The target is an HNH nuclease domain-containing protein from Bacteria, and the binder is a 77-residue minibinder.

Target sequence: MVRYGSPQTVLPRLGQGSFRVMVTDAYQRRCAVTQERTLPALEASHIKPYSDNGPHKIENGILLRSDIHRLFDNGYVTITTDLTFEVSNRIKEEFENGRDYYALNGRRILVPRNSIFRPSPEFITWHNENKYLG
Starting binder sequence: DKEKGKVLLKMLKRNLEKKEKEGKDPKDLLYMYYLVIQPFKGEKKSKKIVEKLEKMPPDDIFKIMKEAAKKYEKLLQ

Modelled complex:
Amino acid sequence: MVRYGSPQTVLPRLGQGSFRVMVTDAYQRRCAVTQERTLPALEASHIKPYSDNGPHKIENGILLRSDIHRLFDNGYVTITTDLTFEVSNRIKEEFENGRDYYALNGRRILVPRNSIFRPSPEFITWHNENKYLG
Amino acid sequence: DKEKGKVLLKMLKRNLEKKEKEGKDPKDLLYMYYLVIQPFKGEKKSKKIVEKLEKMPPDDIFKIMKEAAKKYEKLLQ
């Protein structure tokens, strides 16, 4: 049983706050897909979700506009190991819409300037295989 | 690795300065601090350090983290 304030719970509690700071800084305070700079409209997304054992690491993060973040978490969009943005056919099939999202399809994403913080292929592959709807 | 430690330390220092200048709480930097110290102190000791810091007043957290940043900058050279 996990107790309040125990050493074993400190990192999950602290990691979420710092994750936003680290990812926002690494992506130069811009959405990786649209380059939107209105920070209140941006969210630090885990590529592999924390609930699926994804770590609070910059390499498992991407800064996204809130609507794109929701689509990413629900598998309607993804990034590829070539660092491009990909949009699922399921948006059109299920909602008969998505023109503005499809216009972003195939775009190279903004990545951190320091290559050690680029999205890791391990987490990208996990999202492609386990979340992305194709 | 040593290069990743240098970049994380620079990021930590930048964000400490910004938060102090803006009068904001430094507690959302504690995990970043953990990542900087963990290669030197190990997981268990680093967890205890950040848990202790979390319970301190913001001014004490700033002071401790700034002093430690100078130390780890030297160790990473």

Everything reported here, the structures as well as the verdicts on each design, is the output of a predictive model and has not been tested by experiment.

The first design carried N15H + E51I, and the pair is predicted to be beneficial relative to the starting binder. Asn15, on the binder's helix 1, lay against target Val21 and hydrogen-bonded to target Asp25. His15 kept both interactions and added packing against Asp25. On helix 3, Glu51 had placed a charged side chain against target Val10; Ile51 covered Val10 and also reached target Pro7. A nonpolar side chain probably suits that surface better, although the two changes were not separated. Both were carried forward.

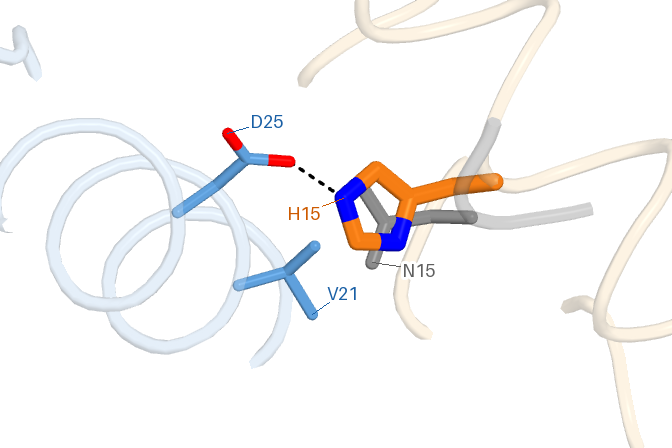
Close-up of N15H with target residues Val21 and Asp25; the old side chain is gray, the new one orange and the target blue. These views use one predicted model apiece and draw its polar contacts as dashes; only those that persist from model to model count as bonds in the text.

V7A, a single mutation on helix 1 of the binder, is predicted to be helpful, and it joined the current lead. Val7 had rested against target Ile116 and Phe117, whereas the smaller Ala7 touched only Phe117. Contact was therefore lost, both here and between binder Leu29 and target Val21, so the contacts do not explain the gain. One possibility is that a smaller side chain relieves crowding at this point.

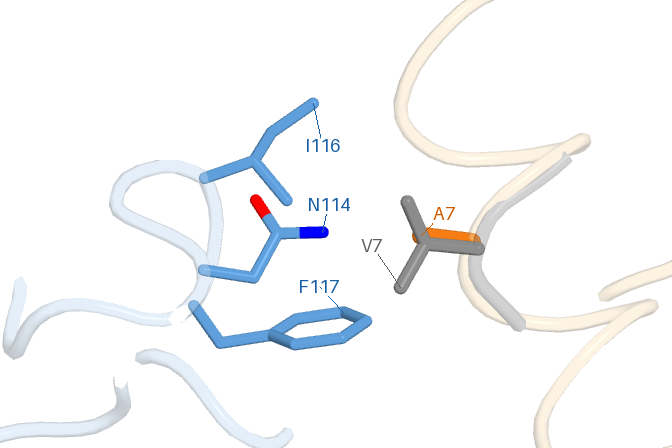
Close-up of V7A with target residues Asn114, Ile116 and Phe117.

The same position was then changed again, by A7N. This mutation is predicted to be strongly deleterious, and Ala7 was retained. Ala7 sat against the aromatic ring of target Phe117; with Asn7 the model no longer placed the binder with confidence. Because this was the only change, the loss can be assigned to it. The likely reason is that a polar amide is poorly suited to a nonpolar, aromatic neighbor.

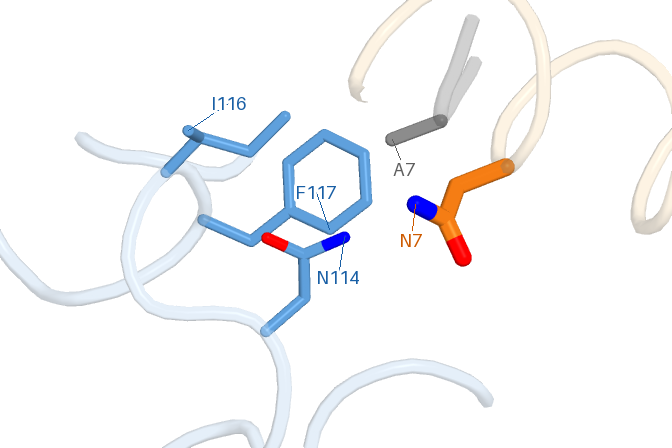
Close-up of A7N with target residues Asn114, Ile116 and Phe117.

K45R + M65L is predicted to be neutral, and the current lead stayed as it was. Binder residues 45, on helix 3, and 65, on helix 4, had no lasting contact with the target before or after the change. Both substitutions also preserved the general character of the side chain, positive in one case and nonpolar in the other. The only recorded difference was a lost contact between binder Tyr31 and target Ser18.

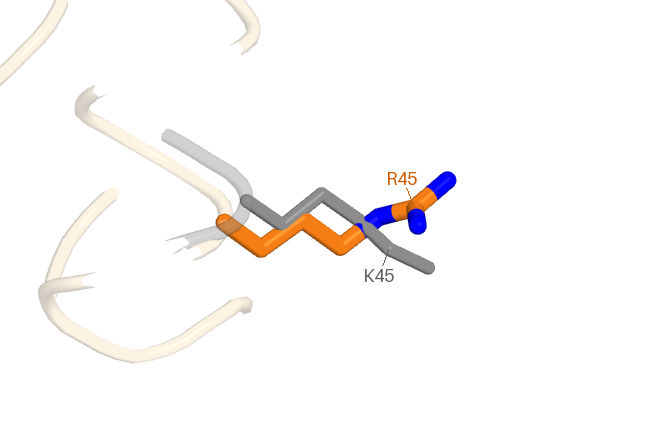
Close-up of K45R, with no target residue near enough to be drawn.

For K18I + K27V + L35M, the prediction is again neutral, and none of the mutations was adopted. Lys18, on helix 1, had been near target Arg29, a pairing of like charges that Ile18 removed without making a contact of its own. On helix 2, Lys27 had only grazed target Leu14, while Val27 lay against target Met1 and Arg3. Met35 kept Leu35's contact with target Met22 and added one with target Lys57. These apparent improvements did not add up to a better ranking, and the contacts do not show why.

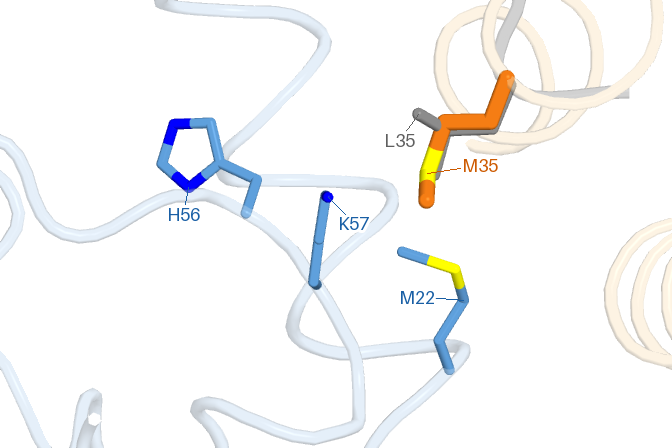
Close-up of L35M with target residues Met22, His56 and Lys57.

M32L, on helix 2, is predicted to be harmful on its own, so Met32 remained in the current lead. Both side chains packed against target Met22, and the backbone at position 32 kept its hydrogen bond to target Ser18. Elsewhere, binder Val50 gained contact with target Leu14 as binder Glu54 lost contact with target Val10. With so little changed at the site itself, the contacts leave the result largely unexplained; the different shape of leucine may fit less well.

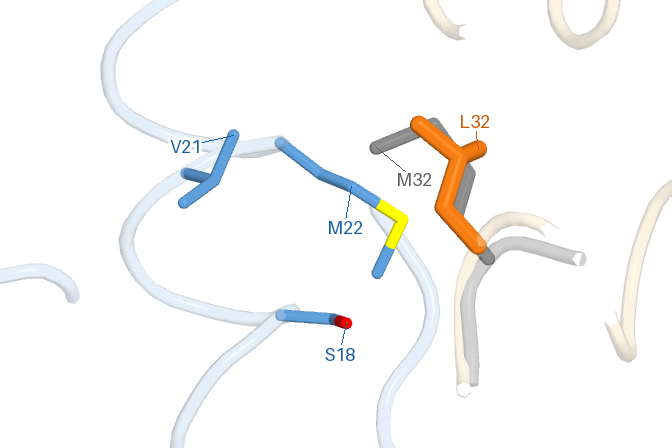
Close-up of M32L with target residues Ser18, Val21 and Met22.

The next design combined M32L + L35M + L53M and is also predicted to be deleterious; the current lead was unchanged. Leu32 and Met35 each maintained contact with target Met22, and the backbone hydrogen bond from residue 32 to target Ser18 survived. Position 53, on helix 3, did not contact the target with either side chain. Binder Lys4 came close to target Lys57, an unfavorable approach of like charges. Since M32L was already harmful alone, it may account for much of this result, but the shares of the other two cannot be assigned.

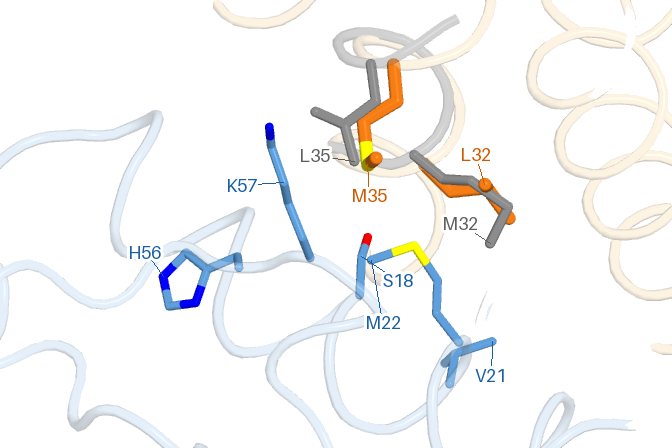
Close-up of M32L and L35M with target residues Ser18, Val21, Met22, His56 and Lys57.

M11T + D28H + Y34R is predicted to be strongly harmful, and the current lead was kept. In that lead, Met11 on helix 1 packed against target Met22, Asp25 and Ile58. Asp28 on helix 2 touched target Gly17 and Val21 and hydrogen-bonded through its backbone to target Ser18, while Tyr34 covered target Leu11. The model gave no reliable placement for the variant. Threonine is smaller and more polar than methionine, so lost nonpolar cover may have contributed, but the design does not show which mutation was responsible.

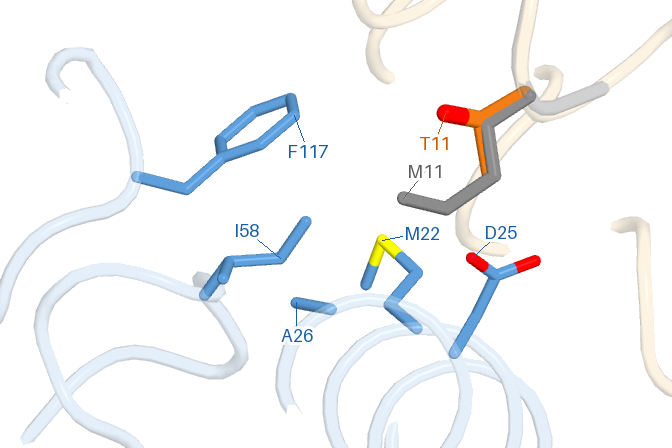
Close-up of M11T, the variant laid onto the earlier design's pose, with target residues Met22, Asp25, Ala26, Ile58 and Phe117.

Changing K4E + K27R + L29Y is predicted to be strongly deleterious, and nothing was carried forward. Lys4, on helix 1, had formed a salt bridge with target Glu59 and packed against target Ile116. Lys27 and Leu29, on helix 2, made only marginal contact, the former with target Leu14 and the latter with target Ser18 and Val21. Confidence in the binding pose was lost. Glu4 would set a negative charge near the negative Glu59, a plausible cause, though the three changes were made together.

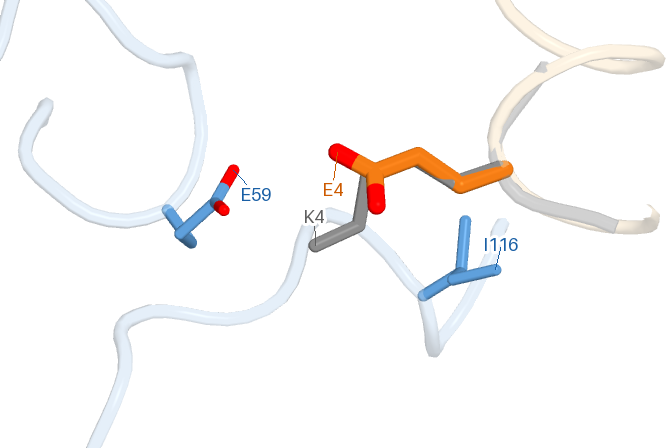
Close-up of K4E, the variant laid onto the earlier design's pose, with target residues Glu59 and Ile116.

K4Q + D28H + E54P met a similar prediction, strongly harmful, and the current lead stood. Gln4 has no charge with which to keep the salt bridge to target Glu59. D28H altered the residue beside target Gly17, Val21 and Ser18, and E54P replaced a helix 3 glutamate that lay against target Val10 and Leu14. Again no trustworthy pose emerged. Proline commonly disrupts helices, so E54P is one likely contributor, but the effects cannot be separated.

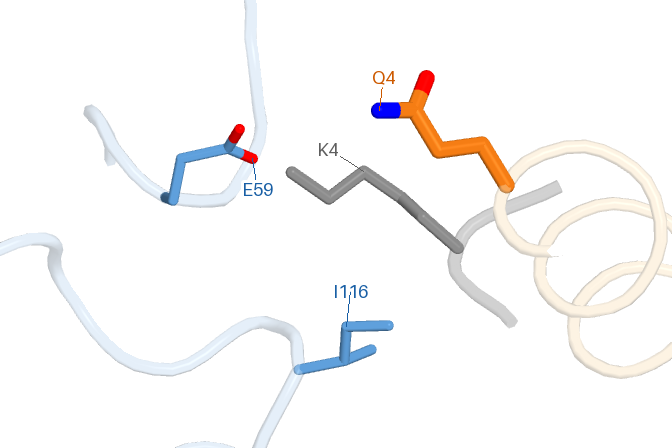
Close-up of K4Q, the variant laid onto the earlier design's pose, with target residues Glu59 and Ile116.

L8F + L35G is predicted to be strongly deleterious, leaving the current lead in place. On helix 1, Phe8 still met target Phe117, as Leu8 had. On helix 2, Gly35 had no side chain to replace leucine's contact with target Met22. The binder shifted on the target, and the backbone hydrogen bonds linking binder Asp28 and Tyr31 to target Ser18 were reduced. Loss of nonpolar cover at position 35 may be part of the cause, although L8F was not tested separately.

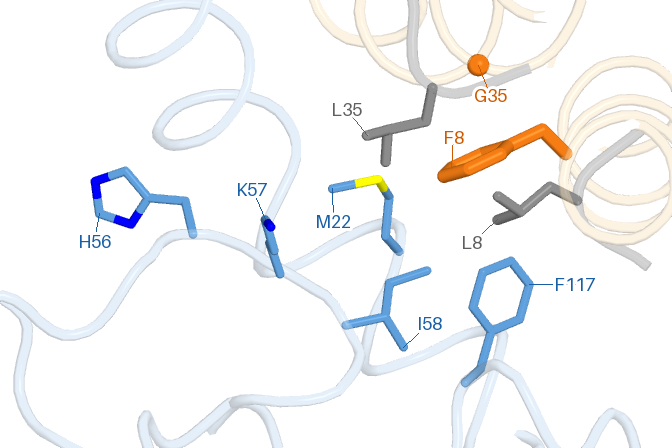
Close-up of L8F and L35G with target residues Met22, His56, Lys57, Ile58 and Phe117.

A7I + Y31L + K47R is predicted to be strongly harmful, and its mutations were left out. Ile7 touched target Asn114 as well as Phe117, and Arg47 on helix 3 kept lysine's contact with target Leu11. Tyr31, on helix 2, had spanned target Leu11, Leu14, Gly15, Ser18 and His56; Leu31 gave up Leu11 and Leu14 but gained Met22. The hydrogen bond from the backbone of binder Met32 to target Ser18 also disappeared. Leucine lacks tyrosine's broad aromatic ring, which may matter here, but the mutations were not isolated.

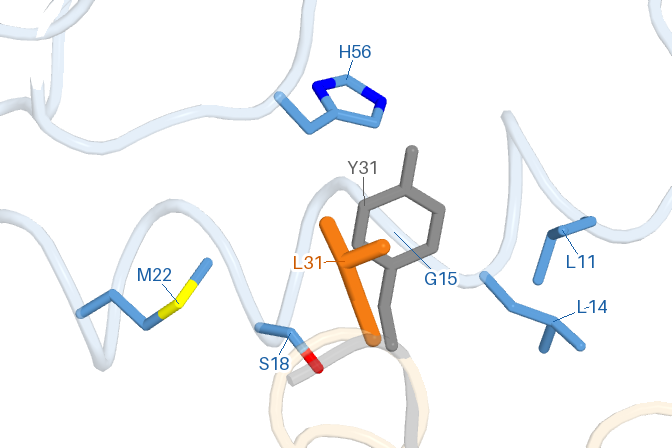
Close-up of Y31L with target residues Leu11, Leu14, Gly15, Ser18, Met22 and His56.

With K45R + E54D, the prediction is neutral, and the current lead did not change. Position 45 again had no steady contact with the target. At position 54, Asp retained contact with target Val10, lost contact with target Leu14 and formed a salt bridge with target Arg13. Aspartate keeps glutamate's negative charge on a shorter side chain, which is consistent with a small net effect.

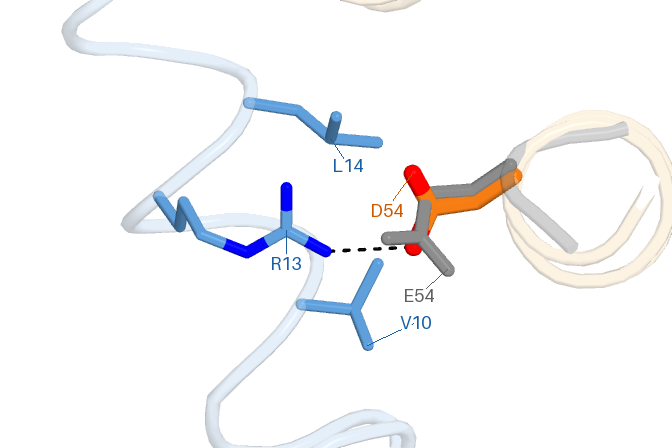
Close-up of E54D with target residues Val10, Arg13 and Leu14.

L30F + Y31W, two neighboring changes on helix 2, is predicted to be deleterious, and neither was adopted. Phe30 still packed against target Leu14. Trp31 lost contact with target Leu11 and Leu14, although its side chain gained a hydrogen bond to the backbone of target His56. Contacts from binder Tyr34 to target Leu11 and from binder Ile51 to target Val10 were also lost. The bulkier aromatic groups may disturb the surrounding packing, but which one matters more is unknown.

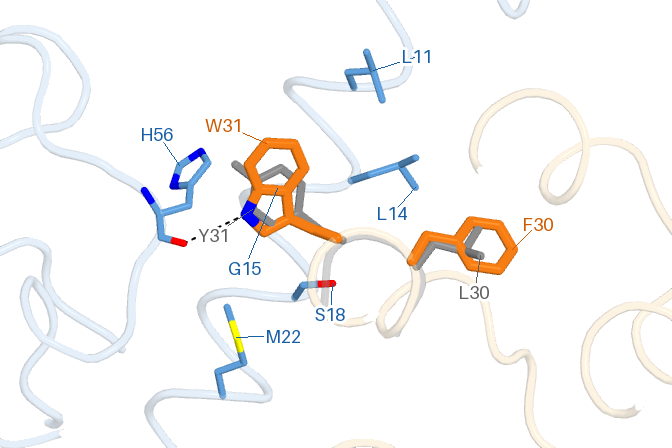
Close-up of Y31W and L30F with target residues Leu11, Leu14, Gly15, Ser18, Met22 and His56.

The design L8M + L35F + I51V is predicted to be strongly deleterious, and the current lead persisted. Met8 reached target Met22 in addition to Phe117, Phe35 added target Lys57 to its contact with Met22, and Val51 still covered target Pro7 and Val10. Despite these local contacts, backbone hydrogen bonds from binder Asp28 and Met32 to target Ser18 were lost. The larger Phe35 may have strained the fit, but the combination does not settle this.

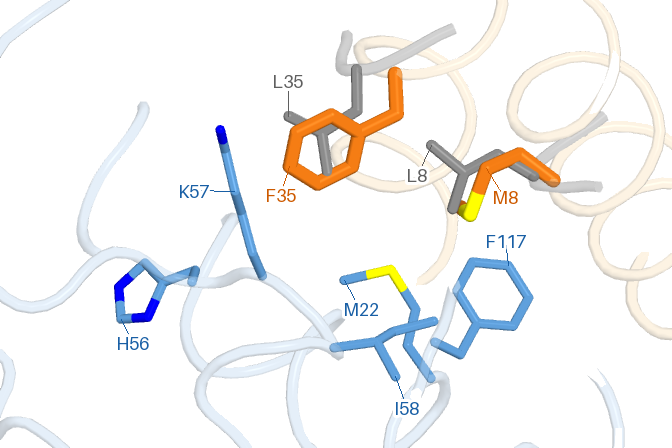
Close-up of L35F and L8M with target residues Met22, His56, Lys57, Ile58 and Phe117.

D28L + L30Q, both on helix 2, is predicted to be strongly harmful; Asp28 and Leu30 were kept. Leu28 remained against target Gly17 and Val21 but held less of the hydrogen bonding to target Ser18, and the bond from the backbone of binder Met32 to Ser18 was lost. Gln30 made only slight contact with target Leu14 and Ser18, where Leu30 had packed firmly on Leu14. A polar side chain is probably a poorer match for leucine, though D28L may also have contributed.

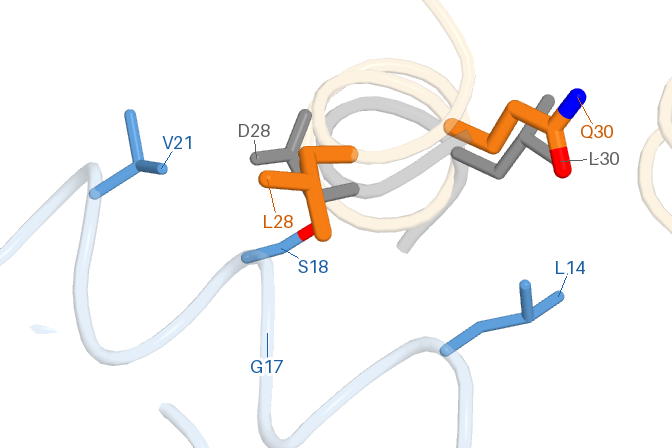
Close-up of D28L and L30Q with target residues Leu14, Gly17, Ser18 and Val21.

K4E + M32I + Y34F is predicted to be strongly deleterious, and the current lead was retained. The affected residues had paired with target Glu59, packed against target Met22 and covered target Leu11, respectively. The model could not settle on a dependable pose. As before, Glu4 would bring like charges together at target Glu59, which is a reasonable but unproven explanation given the accompanying mutations.

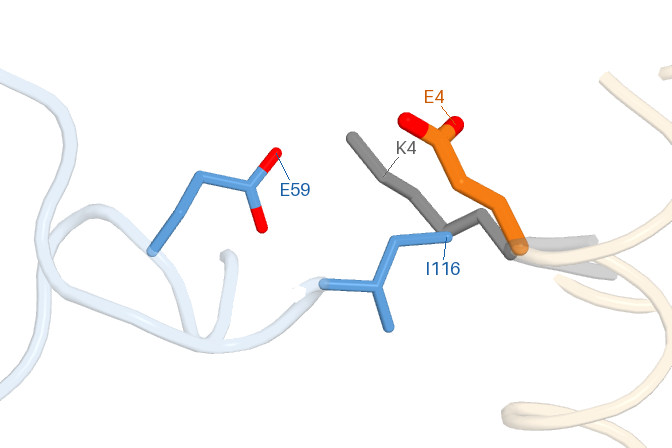
Close-up of K4E, the variant laid onto the earlier design's pose, with target residues Glu59 and Ile116.

K27V + Y34K + K47Q is predicted to be beneficial, and all three mutations entered the current lead. Val27 touched target Leu14 as lightly as Lys27 had. Lys34 and Gln47 both preserved contact with target Leu11. Binder Leu29 regained target Val21, while binder Ile51 lost target Pro7 and Val10. The contacts do not clearly explain the improvement, nor do they show which mutation produced it.

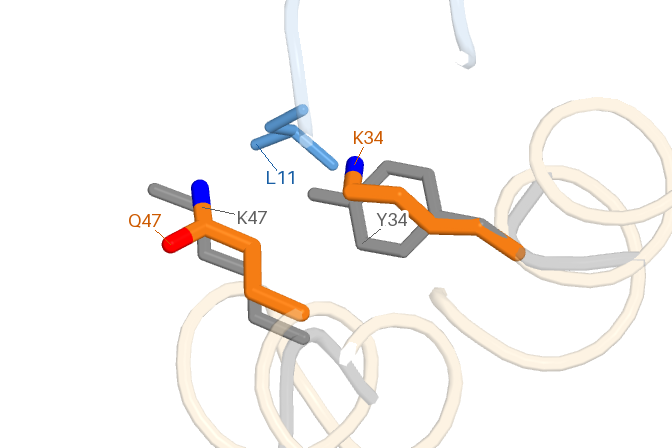
Close-up of Y34K and K47Q with target residue Leu11.

This last design was the overall best and is predicted to be far better than the starting binder. It carries N15H, E51I, V7A, K27V, Y34K and K47Q.

Final binder sequence: DKEKGKALLKMLKRHLEKKEKEGKDPVDLLYMYKLVIQPFKGEKKSQKIVIKLEKMPPDDIFKIMKEAAKKYEKLLQ

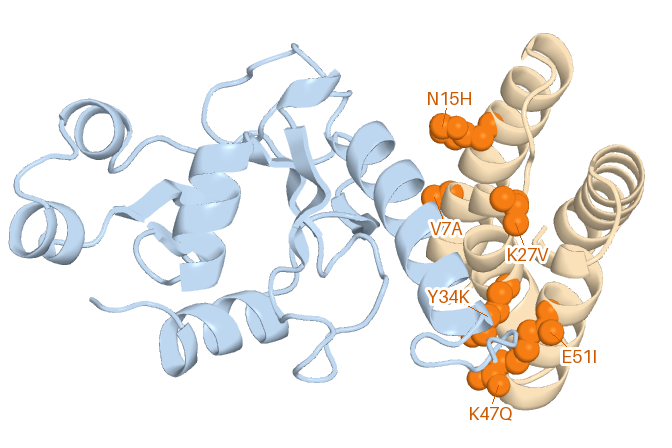
The whole final complex, with the target pale blue, the binder pale orange and the side chains that differ from the start shown as orange spheres.

Taken together, the predictions favor a binder that covers the target's nonpolar helical surface while matching its charges at the edges. On helix 1, position 7 favors a small nonpolar residue: alanine improved on valine, and asparagine alone was strongly harmful. Met11 is best kept against target Met22 and Ile58, though its replacement was tested only in company. His15 is favored beside target Val21 and Asp25, with the same caution. Lys4 suits target Glu59; every design that removed its positive charge fared far worse, but always with other changes present. Arg14, which forms a salt bridge with target Asp25, was never varied and is a sensible residue to preserve.

On helix 2, the clearest lesson is to keep Met32, since leucine alone was harmful. The predictions also favor Asp28 near target Ser18, Leu30 on target Leu14, and Tyr31 across target Leu11, Leu14, Gly15 and His56, although none of these was tested in isolation. At position 35, a medium-sized nonpolar side chain appears suitable: methionine was tolerated in one combination, while designs with glycine or phenylalanine did much worse. Lys34 and, on helix 3, Gln47 are acceptable beside target Leu11 in the best design, showing that contact with a leucine need not come from a nonpolar residue. Position 54 favors a negative charge near target Arg13, with aspartate about as good as glutamate. Ile51 arrived with a beneficial pair, but its contacts vanished in the final design, so its value is less certain. What to avoid is a polar residue against target Phe117, a negative charge near target Glu59, and the assumption that more contacts mean a stronger predicted binder.